Scientist: This minibinder covers a charged helix and the neighbouring strands and loops of an N-acetyltransferase from Micromonosporaceae.

Target: MGHEDPVEVVDAAGFLAAGDELARLYAAVFGGPPWNEPPERAEAFRATLPGEAARPGFRAAFSRDGGGALAGFAYGFTTAEPFPSGRSYDEVRVALGAGTGELSGTFEVMELAVHPAARGGGHGRRLLAAVVGDRPAWLLTAEHAEGTVAFYDRLGWRRLGSANGILVYTAP

Starting binder: GLTPEEFKEVAKQIFLKAIADPDVTDEDIENAKNEALETLEENFEEGSEDYEELKELTERMYEFFLDILKTRGLGAQMQL

A model of the two together, with the target as the first chain:
């Protein structure tokens, strides 16, 4: 087994203390292909973090490189019961119909991001494993994000359905 | 009165405050737009060049934050 950069599970306080670092990493990851998001998205992301960290079941994980720089992060929380409405949840409801009942009360991975310079080192796999643990879990990703889709497929996550350009995956 | 640049910052903060609530809805984003438009009307004369430019900007901000709601959680990026 080769030497790998460590992954650290962090609590809400530790997560929020890293807010500026998280926003910078978000911009580095999603500002380029295939996402090509404008920098204002990272600012909006930063603004959401306190609310996200306050959600029941919140769990986050960090990966850092040998110099201590944030190489990646993941976080999620428990999906509300009954299954929530609005935002991307409406698209999940279109994709799954009554199948959304399977997701309520389980862990949803909201973000998983690894710095482009750190790709290829297994960070995403370890972050996802750390944040999910052995819990039932699900996530969304964009169908057009081919590398991301292949990543989840390779890890054995199951496609539950799709609608309007999104894919719903559940943990194996 | 606000300068155009000060207005842009005020409008941005109104939308950021709305999106910060994890339970934000499309209606909340529309309410944020309406709050920004009220601030615009209080500080700029309707029909002026600044007013029309800033109104158009506010409508673009509205569409931007609505799109964020539609795509929230879709940013998960896999790594190899």
């Amino acid at each position: 087994m080769g030497h790998e950069d460590p992954v650290e599970v962090v609590d809400a306080a530790g997560f929020l203390a890293a807010g500026d670092e998280l926003a910078r990493l978000y911009a580095a990851v999603f500002g380029g292909p295939p996402w090509n998001e404008p920098p204002e998205r990272a600012e909006a992301f930063r603004a959401t973090l306190p609310g996200e960290a306050a959600r029941p079941g919140f769990r986050a994980a960090f990966s850092r490189d040998g110099g201590g720089a944030l190489a990646g992060f993941a976080y999620g929380f428990t999906t509300a019961e009954p299954f929530p409405s609005g935002r991307s949840y409406d698209e999940v409801r279109v994709a799954l119909g009554a199948g959304t009942g399977e997701l309520s009360g389980t862990f949803e991975v909201m973000e998983l991001a690894v710095h482009p310079a750190a790709r290829g080192g297994g960070h995403g796999r370890r972050l996802l494993a750390a944040v999910v643990g052995d819990r039932p879990a699900w996530l969304l990703t964009a169908e057009h994000a081919e590398g991301t889709v292949a990543f989840y497929d390779r890890l054995g996550w199951r496609r539950l359905g799709s609608a309007n350009g999104i894919l719903v995956y559940t943990a194996p | 009165g606000l300068t155009p640049e000060e207005f842009k910052e005020v409008a941005k903060q109104i939308f950021l405050k709305a999106i910060a609530d994890p339970d934000v809805t499309d209606e909340d984003i529309e309410n944020a737009k309406n709050e920004a438009l009220e601030t615009l009307e209080e500080n700029f004369e309707e029909g002026s060049e600044d007013y029309e430019e800033l109104k158009e900007l506010t409508e673009r901000m509205y569409e931007f934050f609505l799109d964020i709601l539609k795509t929230r959680g879709l940013g998960a990026q896999m790594q190899l």

Colleague: None of these binders has been made or assayed; all structures and binding effects are predictions. Initially, the binder's first and third helices lie against the target helix bearing Arg41 and Glu43, while its tail reaches the strand at target Leu140.

Scientist: Will mutating binder Phe64 to Tyr and Leu69 to Asp give stronger predicted engagement?

Colleague: No, weaker, with no reliable placement. Phe64 originally rests against target Pro38, Glu40 and Arg41, while Leu69 only grazes Arg87 and Ser88. Putting a charge at 69 might disturb the binder's own packing.

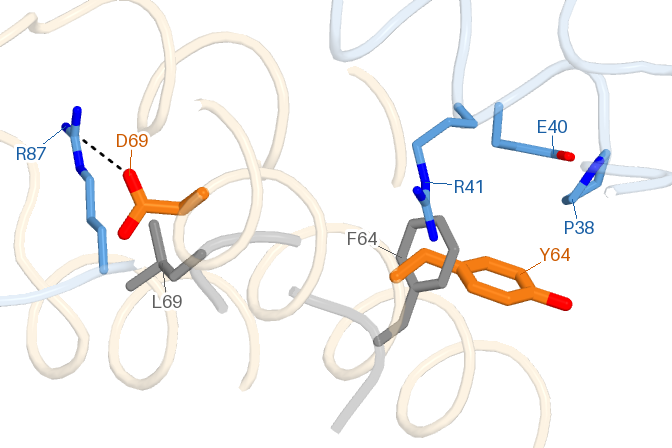
Phe64 to Tyr and Leu69 to Asp near target Pro38, Glu40, Arg41 and Arg87, with old side chains gray, new ones orange and target residues blue. In every panel, a dashed line is a polar contact in that particular model; some don't hold up in repeat predictions, and the text doesn't count them.

Scientist: Would you expect Phe64 to Trp, Leu74 to Ala and Leu80 to Ile to loosen the hold?

Colleague: Yes, the predicted hold loosens, and the pose is uncertain. Alanine probably cannot fill the place of Leu74 against target Leu140, Thr141 and Ile166, though the other mutations may contribute.

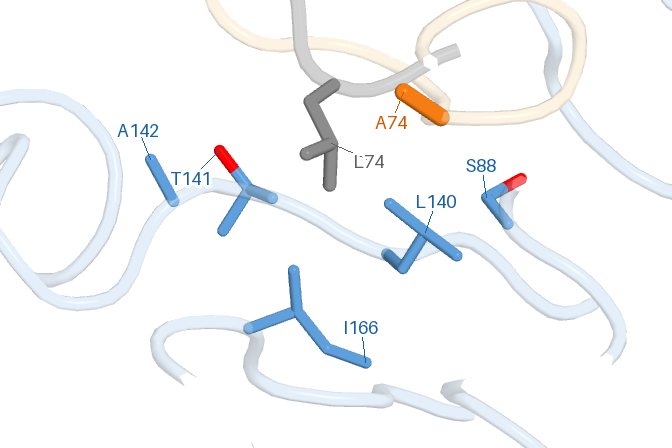
Leu74 to Ala beside target Leu140, Thr141 and Ile166.

Scientist: True or false: Asp67 to Asn, Gly75 to Tyr and Gln79 to Asn would boost predicted affinity.

Colleague: True, it goes up, making this the running best. Asn67 trades a salt bridge to target Arg41 for a hydrogen bond. Where glycine made little contact, Tyr75 lies against target Phe30, Trp35, Glu37 and Arg41, and Asn79 meets Val29 and Trp35. Covering that largely hydrophobic patch plausibly helps.

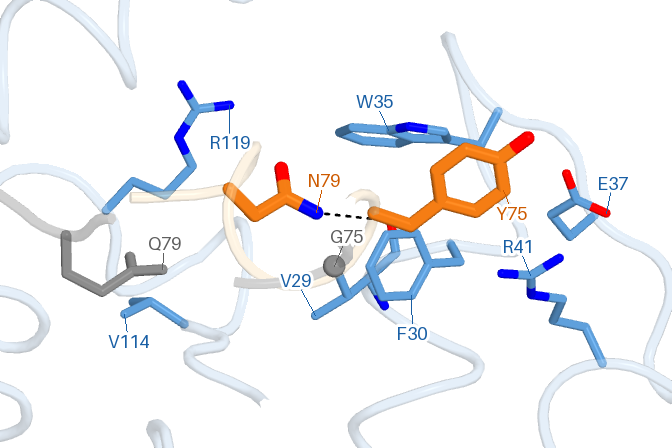
Gln79 to Asn and Gly75 to Tyr near target Val29, Phe30 and Trp35, with the old binder laid onto the new pose.

Scientist: Could Arg72 to Gln, Tyr75 to Gly and Leu80 to Trp give a tighter hold?

Colleague: No, a far looser one is predicted, without a dependable pose. The mutant gives up the new tyrosine ring, alters a contact with target Met110, and adds bulk where Leu80 fits against target Leu112, Phe151 and Tyr152. These effects cannot be separated.

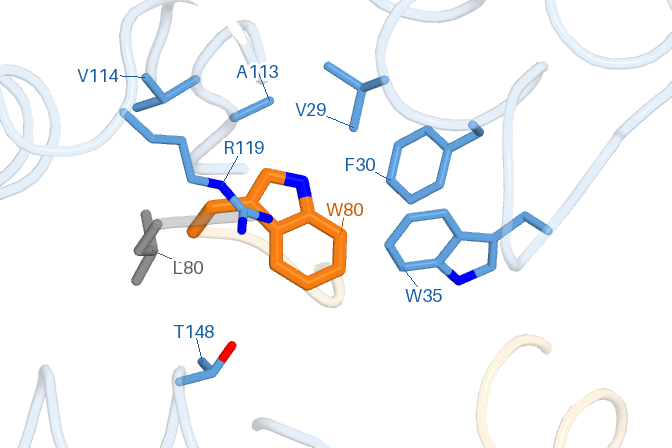
Leu80 to Trp near target Trp35, Val114 and Arg119.

Scientist: Weaker or stronger: the binder with Leu16 to Ile, Arg72 to Gln and Asn79 to Pro?

Colleague: Stronger, by prediction, so all three join the running best. Gln72 leaves target Met110 and hydrogen-bonds to Arg87 and, through backbone, Ser88. A neutral polar group may suit an arginine neighbour better than another positive charge. Ile16 keeps target Glu43 but loses Ala44, and Pro79 exchanges Val29 and Trp35 for slight contact with Leu112 and Val114.

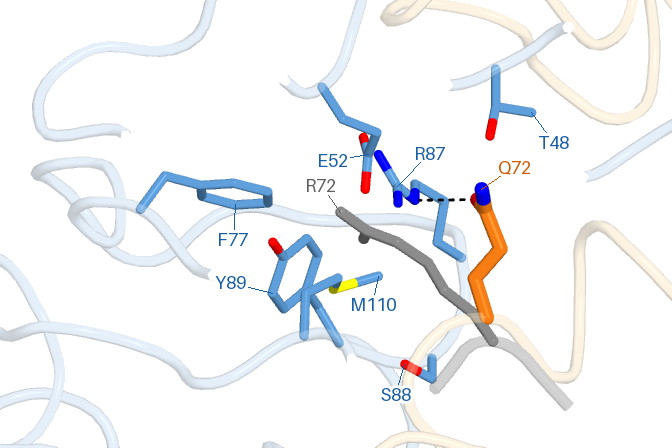
Arg72 to Gln near target Arg87, Ser88 and Met110.

Scientist: Do Ile16 to Gln, Leu69 to His and Met78 to Ile make binding less effective?

Colleague: Yes, far less in the prediction, which finds no settled pose. The original residues touch target Glu43, Arg87 and Phe151, respectively. Two become polar and flexible methionine becomes branched, any of which could spoil the fit.

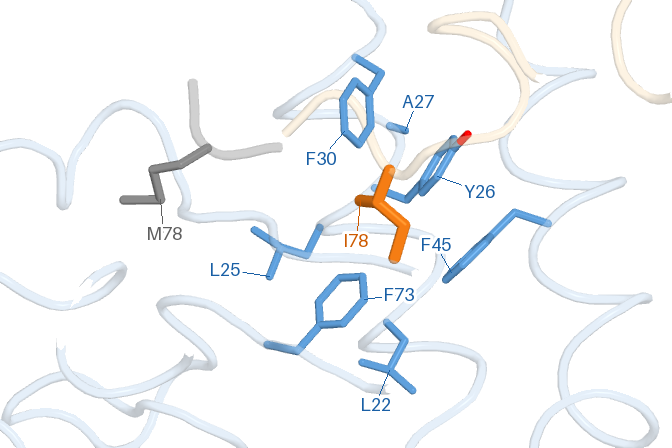
Met78 to Ile near target Tyr26 and Phe30, with the mutant laid onto the earlier pose.

Scientist: Will Gln77 to Arg and Leu80 to Trp strengthen predicted engagement?

Colleague: No, it weakens. Arg77 keeps target Trp35 and adds Phe30, hydrogen bonds to Tyr26 and Thr148, and salt bridges to Glu37 and Glu111, though it nears positive Arg41. Trp80 adds target Arg119. But binder Tyr75 loses Phe30, Trp35 and its hydrogen bond to Glu37, suggesting that arginine and tyrosine compete for one site.

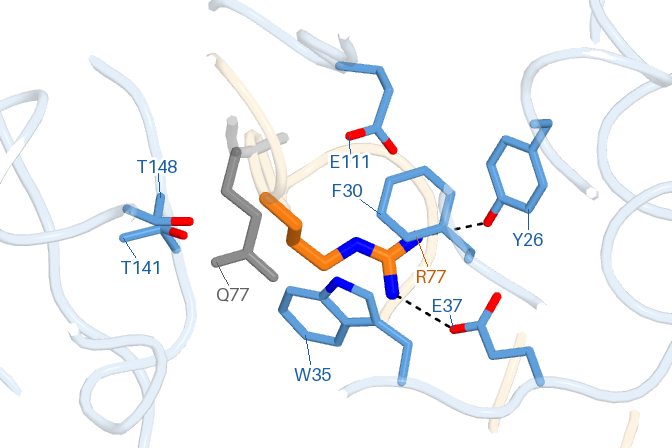
Gln77 to Arg among target Tyr26, Phe30, Trp35, Glu37 and Glu111.

Scientist: Would you expect Phe64 to Asn, Ile68 to Glu and Gln72 to Asn to loosen the hold?

Colleague: Yes, the predicted hold is much looser, and the placement unclear. Two hydrophobic residues covering target Arg41 turn polar, and the shorter Asn72 may fall short of target Arg87.

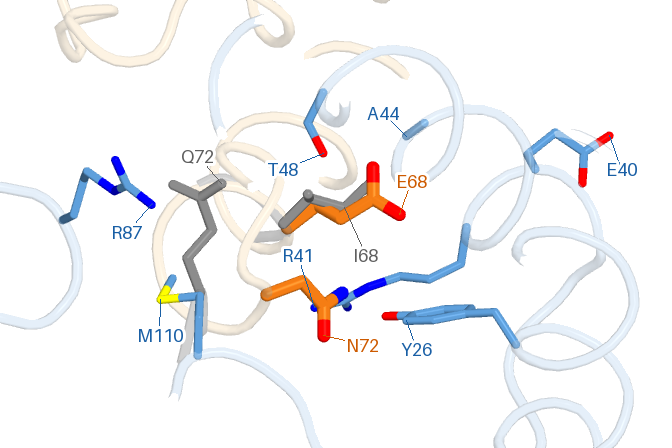
Gln72 to Asn and Ile68 to Glu near target Arg41 and Arg87, with the mutant laid onto the earlier pose.

Scientist: True or false: Tyr75 to Gly with Gln77 to Arg would raise predicted affinity.

Colleague: False; it stays about level, and the running best stands. Arg77 takes over the tyrosine's contacts with target Phe30, Trp35 and Glu37, while Gly75 forms a backbone hydrogen bond with target Leu112. It looks like an even exchange.

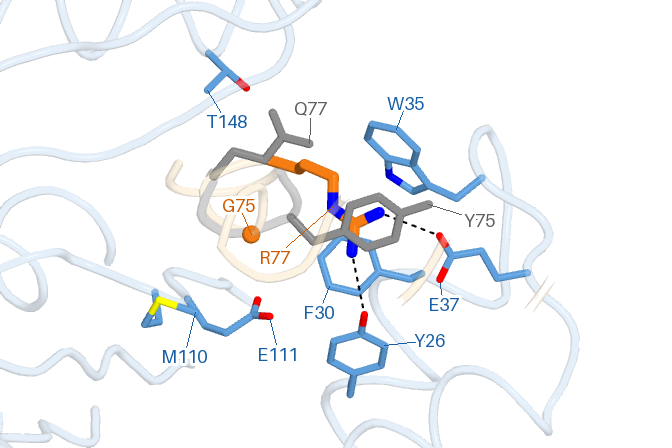
Gln77 to Arg and Tyr75 to Gly near target Phe30, Trp35 and Glu37.

Scientist: Could Phe64 to Tyr, Asn67 to Phe and Leu74 to Glu tighten the hold?

Colleague: No, it is predicted to loosen. Tyr64 adds a hydrogen bond to target Glu37, and Phe67, like the asparagine here, only brushes Arg41. Glu74 gains a backbone bond to target Ala142 but sets a charge against hydrophobic Leu140 and Ile166, a plausible cost.

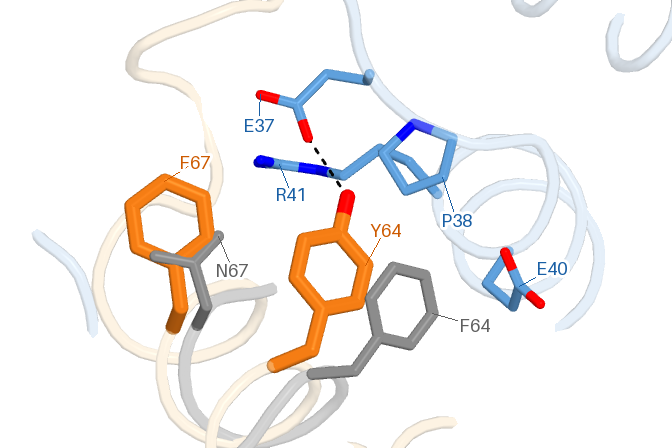
Phe64 to Tyr and Asn67 to Phe near target Glu37, Pro38, Glu40 and Arg41.

Scientist: Weaker or stronger: Phe64 to Leu, Tyr75 to Gly and Gln77 to Arg?

Colleague: Stronger in the prediction, giving a new running best. Gly75 forms backbone bonds with target Met110 and Leu112, and Arg77 pairs with Glu37. Those two mutations alone were neutral, so Leu64 makes the difference in this setting. It keeps target Pro38 and Glu40 but releases Arg41, while binder Ile19 and Ile68 gain target Ala44. Perhaps the smaller side chain lets the helices settle closer.

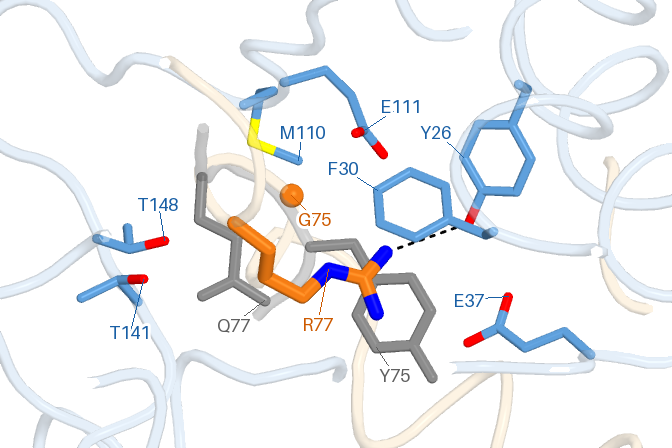
Gln77 to Arg and Tyr75 to Gly near target Phe30, Glu37 and Met110.

Scientist: Do Pro22 to Leu, Asn67 to His and Leu80 to Ile make binding less effective?

Colleague: Yes, less effective, as modelled. Leu22 touches target Gly51 but loses a backbone bond to Arg55, and His67 loses the hydrogen bond to Arg41. Ile80's new contact with target Gly147 and backbone bond to Gly120 apparently do not compensate.

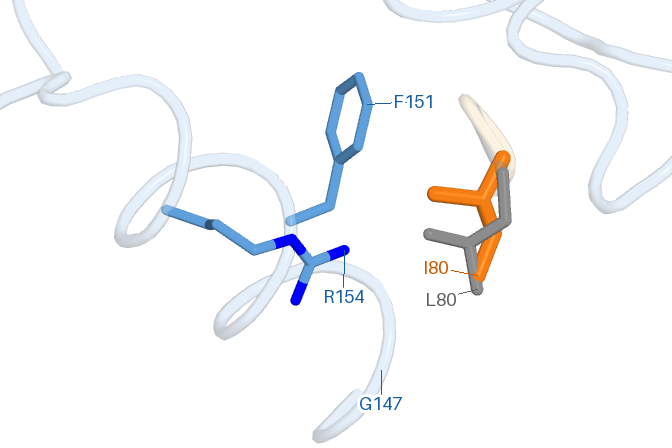
Leu80 to Ile beside target Gly147, Phe151 and Arg154.

Scientist: Will Ile19 to Phe, Phe65 to Glu and Met78 to Leu strengthen predicted engagement?

Colleague: No, it is far weaker, with no trustworthy pose. Ile19 sits against target Ala44, where a ring may not fit. Phe65 and Met78 hardly touch the target, so their contacts explain little, though Glu65 might destabilize the binder's core.

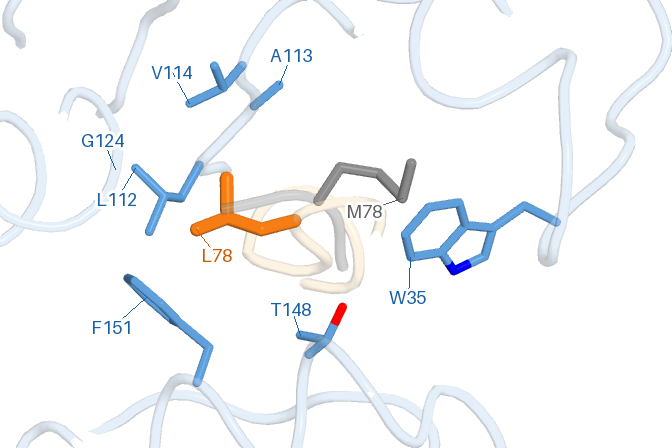
Met78 to Leu near target Trp35, Leu112 and Val114.

Scientist: Would you expect Lys12 to Asp and Leu80 to Met to loosen the hold?

Colleague: Yes, the predicted hold loosens greatly. Lys12's salt bridge to target Glu43 disappears, and Asp12 finds no lasting contact. Met80 keeps target Phe151 and adds a backbone bond to Gly120, so reversing the charge beside an acidic surface is the likelier cause.

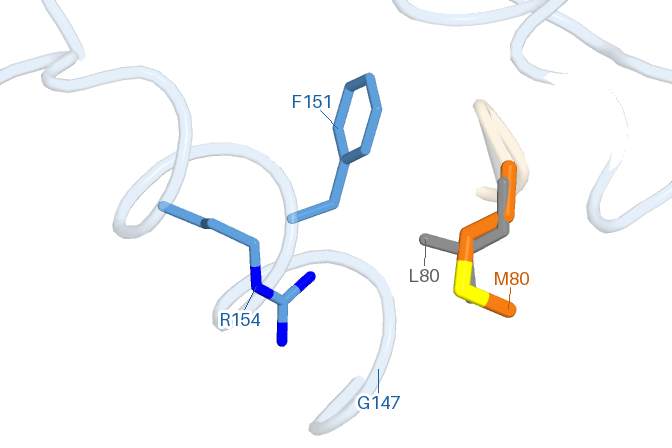
Leu80 to Met beside target Gly147, Phe151 and Arg154.

Scientist: True or false: Pro22 to Glu, Leu74 to Phe and Arg77 to Met would boost predicted affinity.

Colleague: False; it drops sharply, and the pose is unresolved. Methionine cannot replace arginine's salt bridge to target Glu37, Phe74 may crowd Leu140 and Ile166, and Glu22 replaces a rigid residue whose backbone bonds to target Arg55.

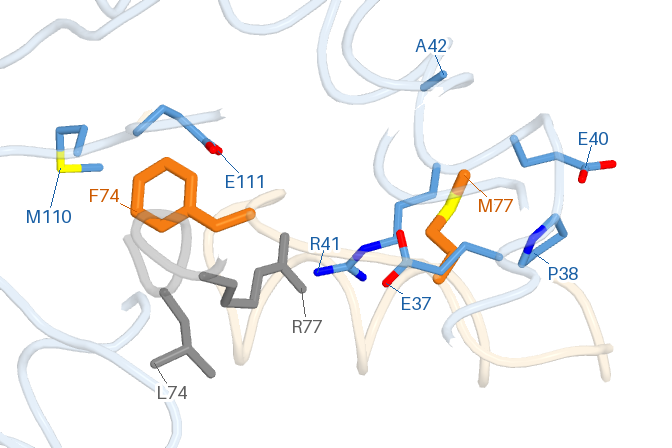
Arg77 to Met and Leu74 to Phe near target Glu37, Arg41 and Glu111, with the mutant laid onto the earlier pose.

Scientist: Could Lys12 to Asn, Leu69 to Glu and Ala76 to Val give a tighter hold?

Colleague: No, a much looser one is predicted, with no firm placement. The charge facing target Glu43 goes, as does leucine's contact with Arg87. Ala76 nestles against target Leu139, with backbone bonds to Thr141 and Tyr152, where valine may be too wide.

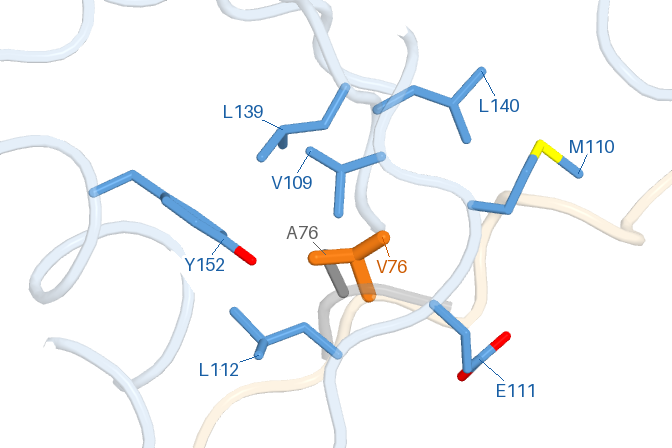
Ala76 to Val near target Leu112, Leu139 and Tyr152.

Scientist: Weaker or stronger: Met61 to Phe with Leu74 to Ile?

Colleague: Stronger, by prediction, and both enter the running best. Phe61 leans on target Glu40, where methionine had no stable contact. Ile74 keeps target Leu140, Thr141 and Ile166 and adds Ser88. Either could help by covering more surface.

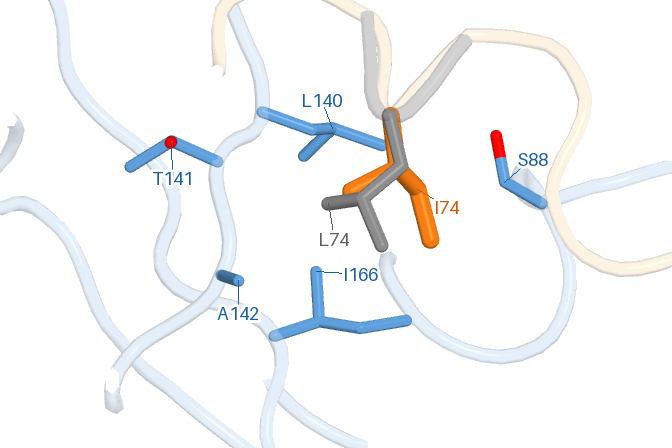
Leu74 to Ile beside target Ser88, Leu140, Thr141 and Ile166.

Scientist: Do Ala76 to Met and Arg77 to Lys make binding less effective?

Colleague: Yes, far less by prediction, and the pose is doubtful. Methionine may overfill alanine's space by target Leu139 and Tyr152. Lysine keeps the charge for Glu37 but lacks arginine's flat end group, which may suit Phe30 and Trp35.

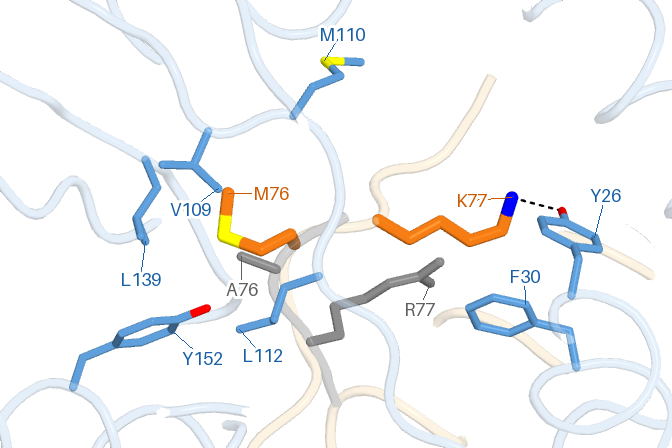
Ala76 to Met and Arg77 to Lys near target Phe30, Leu139 and Tyr152.

Scientist: Which design is best overall?

Colleague: The one carrying Ile16, Phe61, Leu64, Asn67, Gln72, Ile74, Arg77 and Pro79, with Gly75 restored. It is predicted to bind far better than the start, with a well-defined interface.

Final binder: GLTPEEFKEVAKQIFIKAIADPDVTDEDIENAKNEALETLEENFEEGSEDYEELKELTERFYELFLNILKTQGIGARMPL

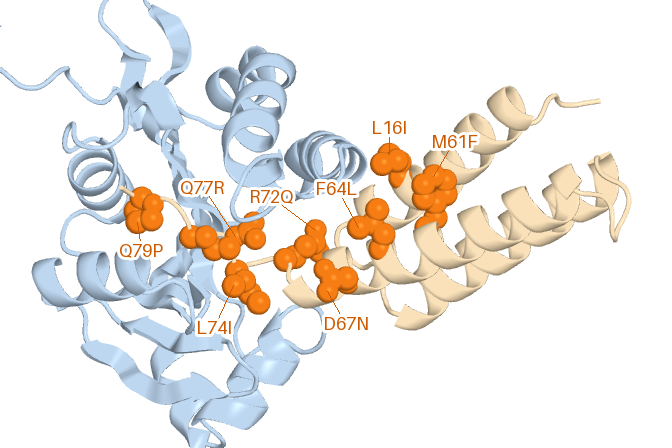
The final complex, with the target pale blue, the binder pale orange and side chains differing from the start as orange spheres.

Scientist: What does this target want from a binder?

Colleague: Along the target's charged helix, the predictions favor Lys12 opposite Glu43, hydrophobic residues at binder positions 16, 19, 61 and 68, leucine at 64, and Asn67 and Thr71 hydrogen-bonding to Arg41. Neutral Gln72 suits target Arg87.

In the tail, they favor Ile74 against target Leu140 and Ile166, small residues at 75 and 76 making backbone hydrogen bonds, and Arg77 against Phe30, Trp35 and Glu37. Binder Met78, Pro79 and Leu80 cover the hydrophobic surface from target Val29 to Phe151.

They disfavor losing the positive charge at 12, polar residues at 69, charge at 74, bulk at 76, and tyrosine at 75 alongside Arg77. Those cautions remain inferences, because every mutant changes several residues together.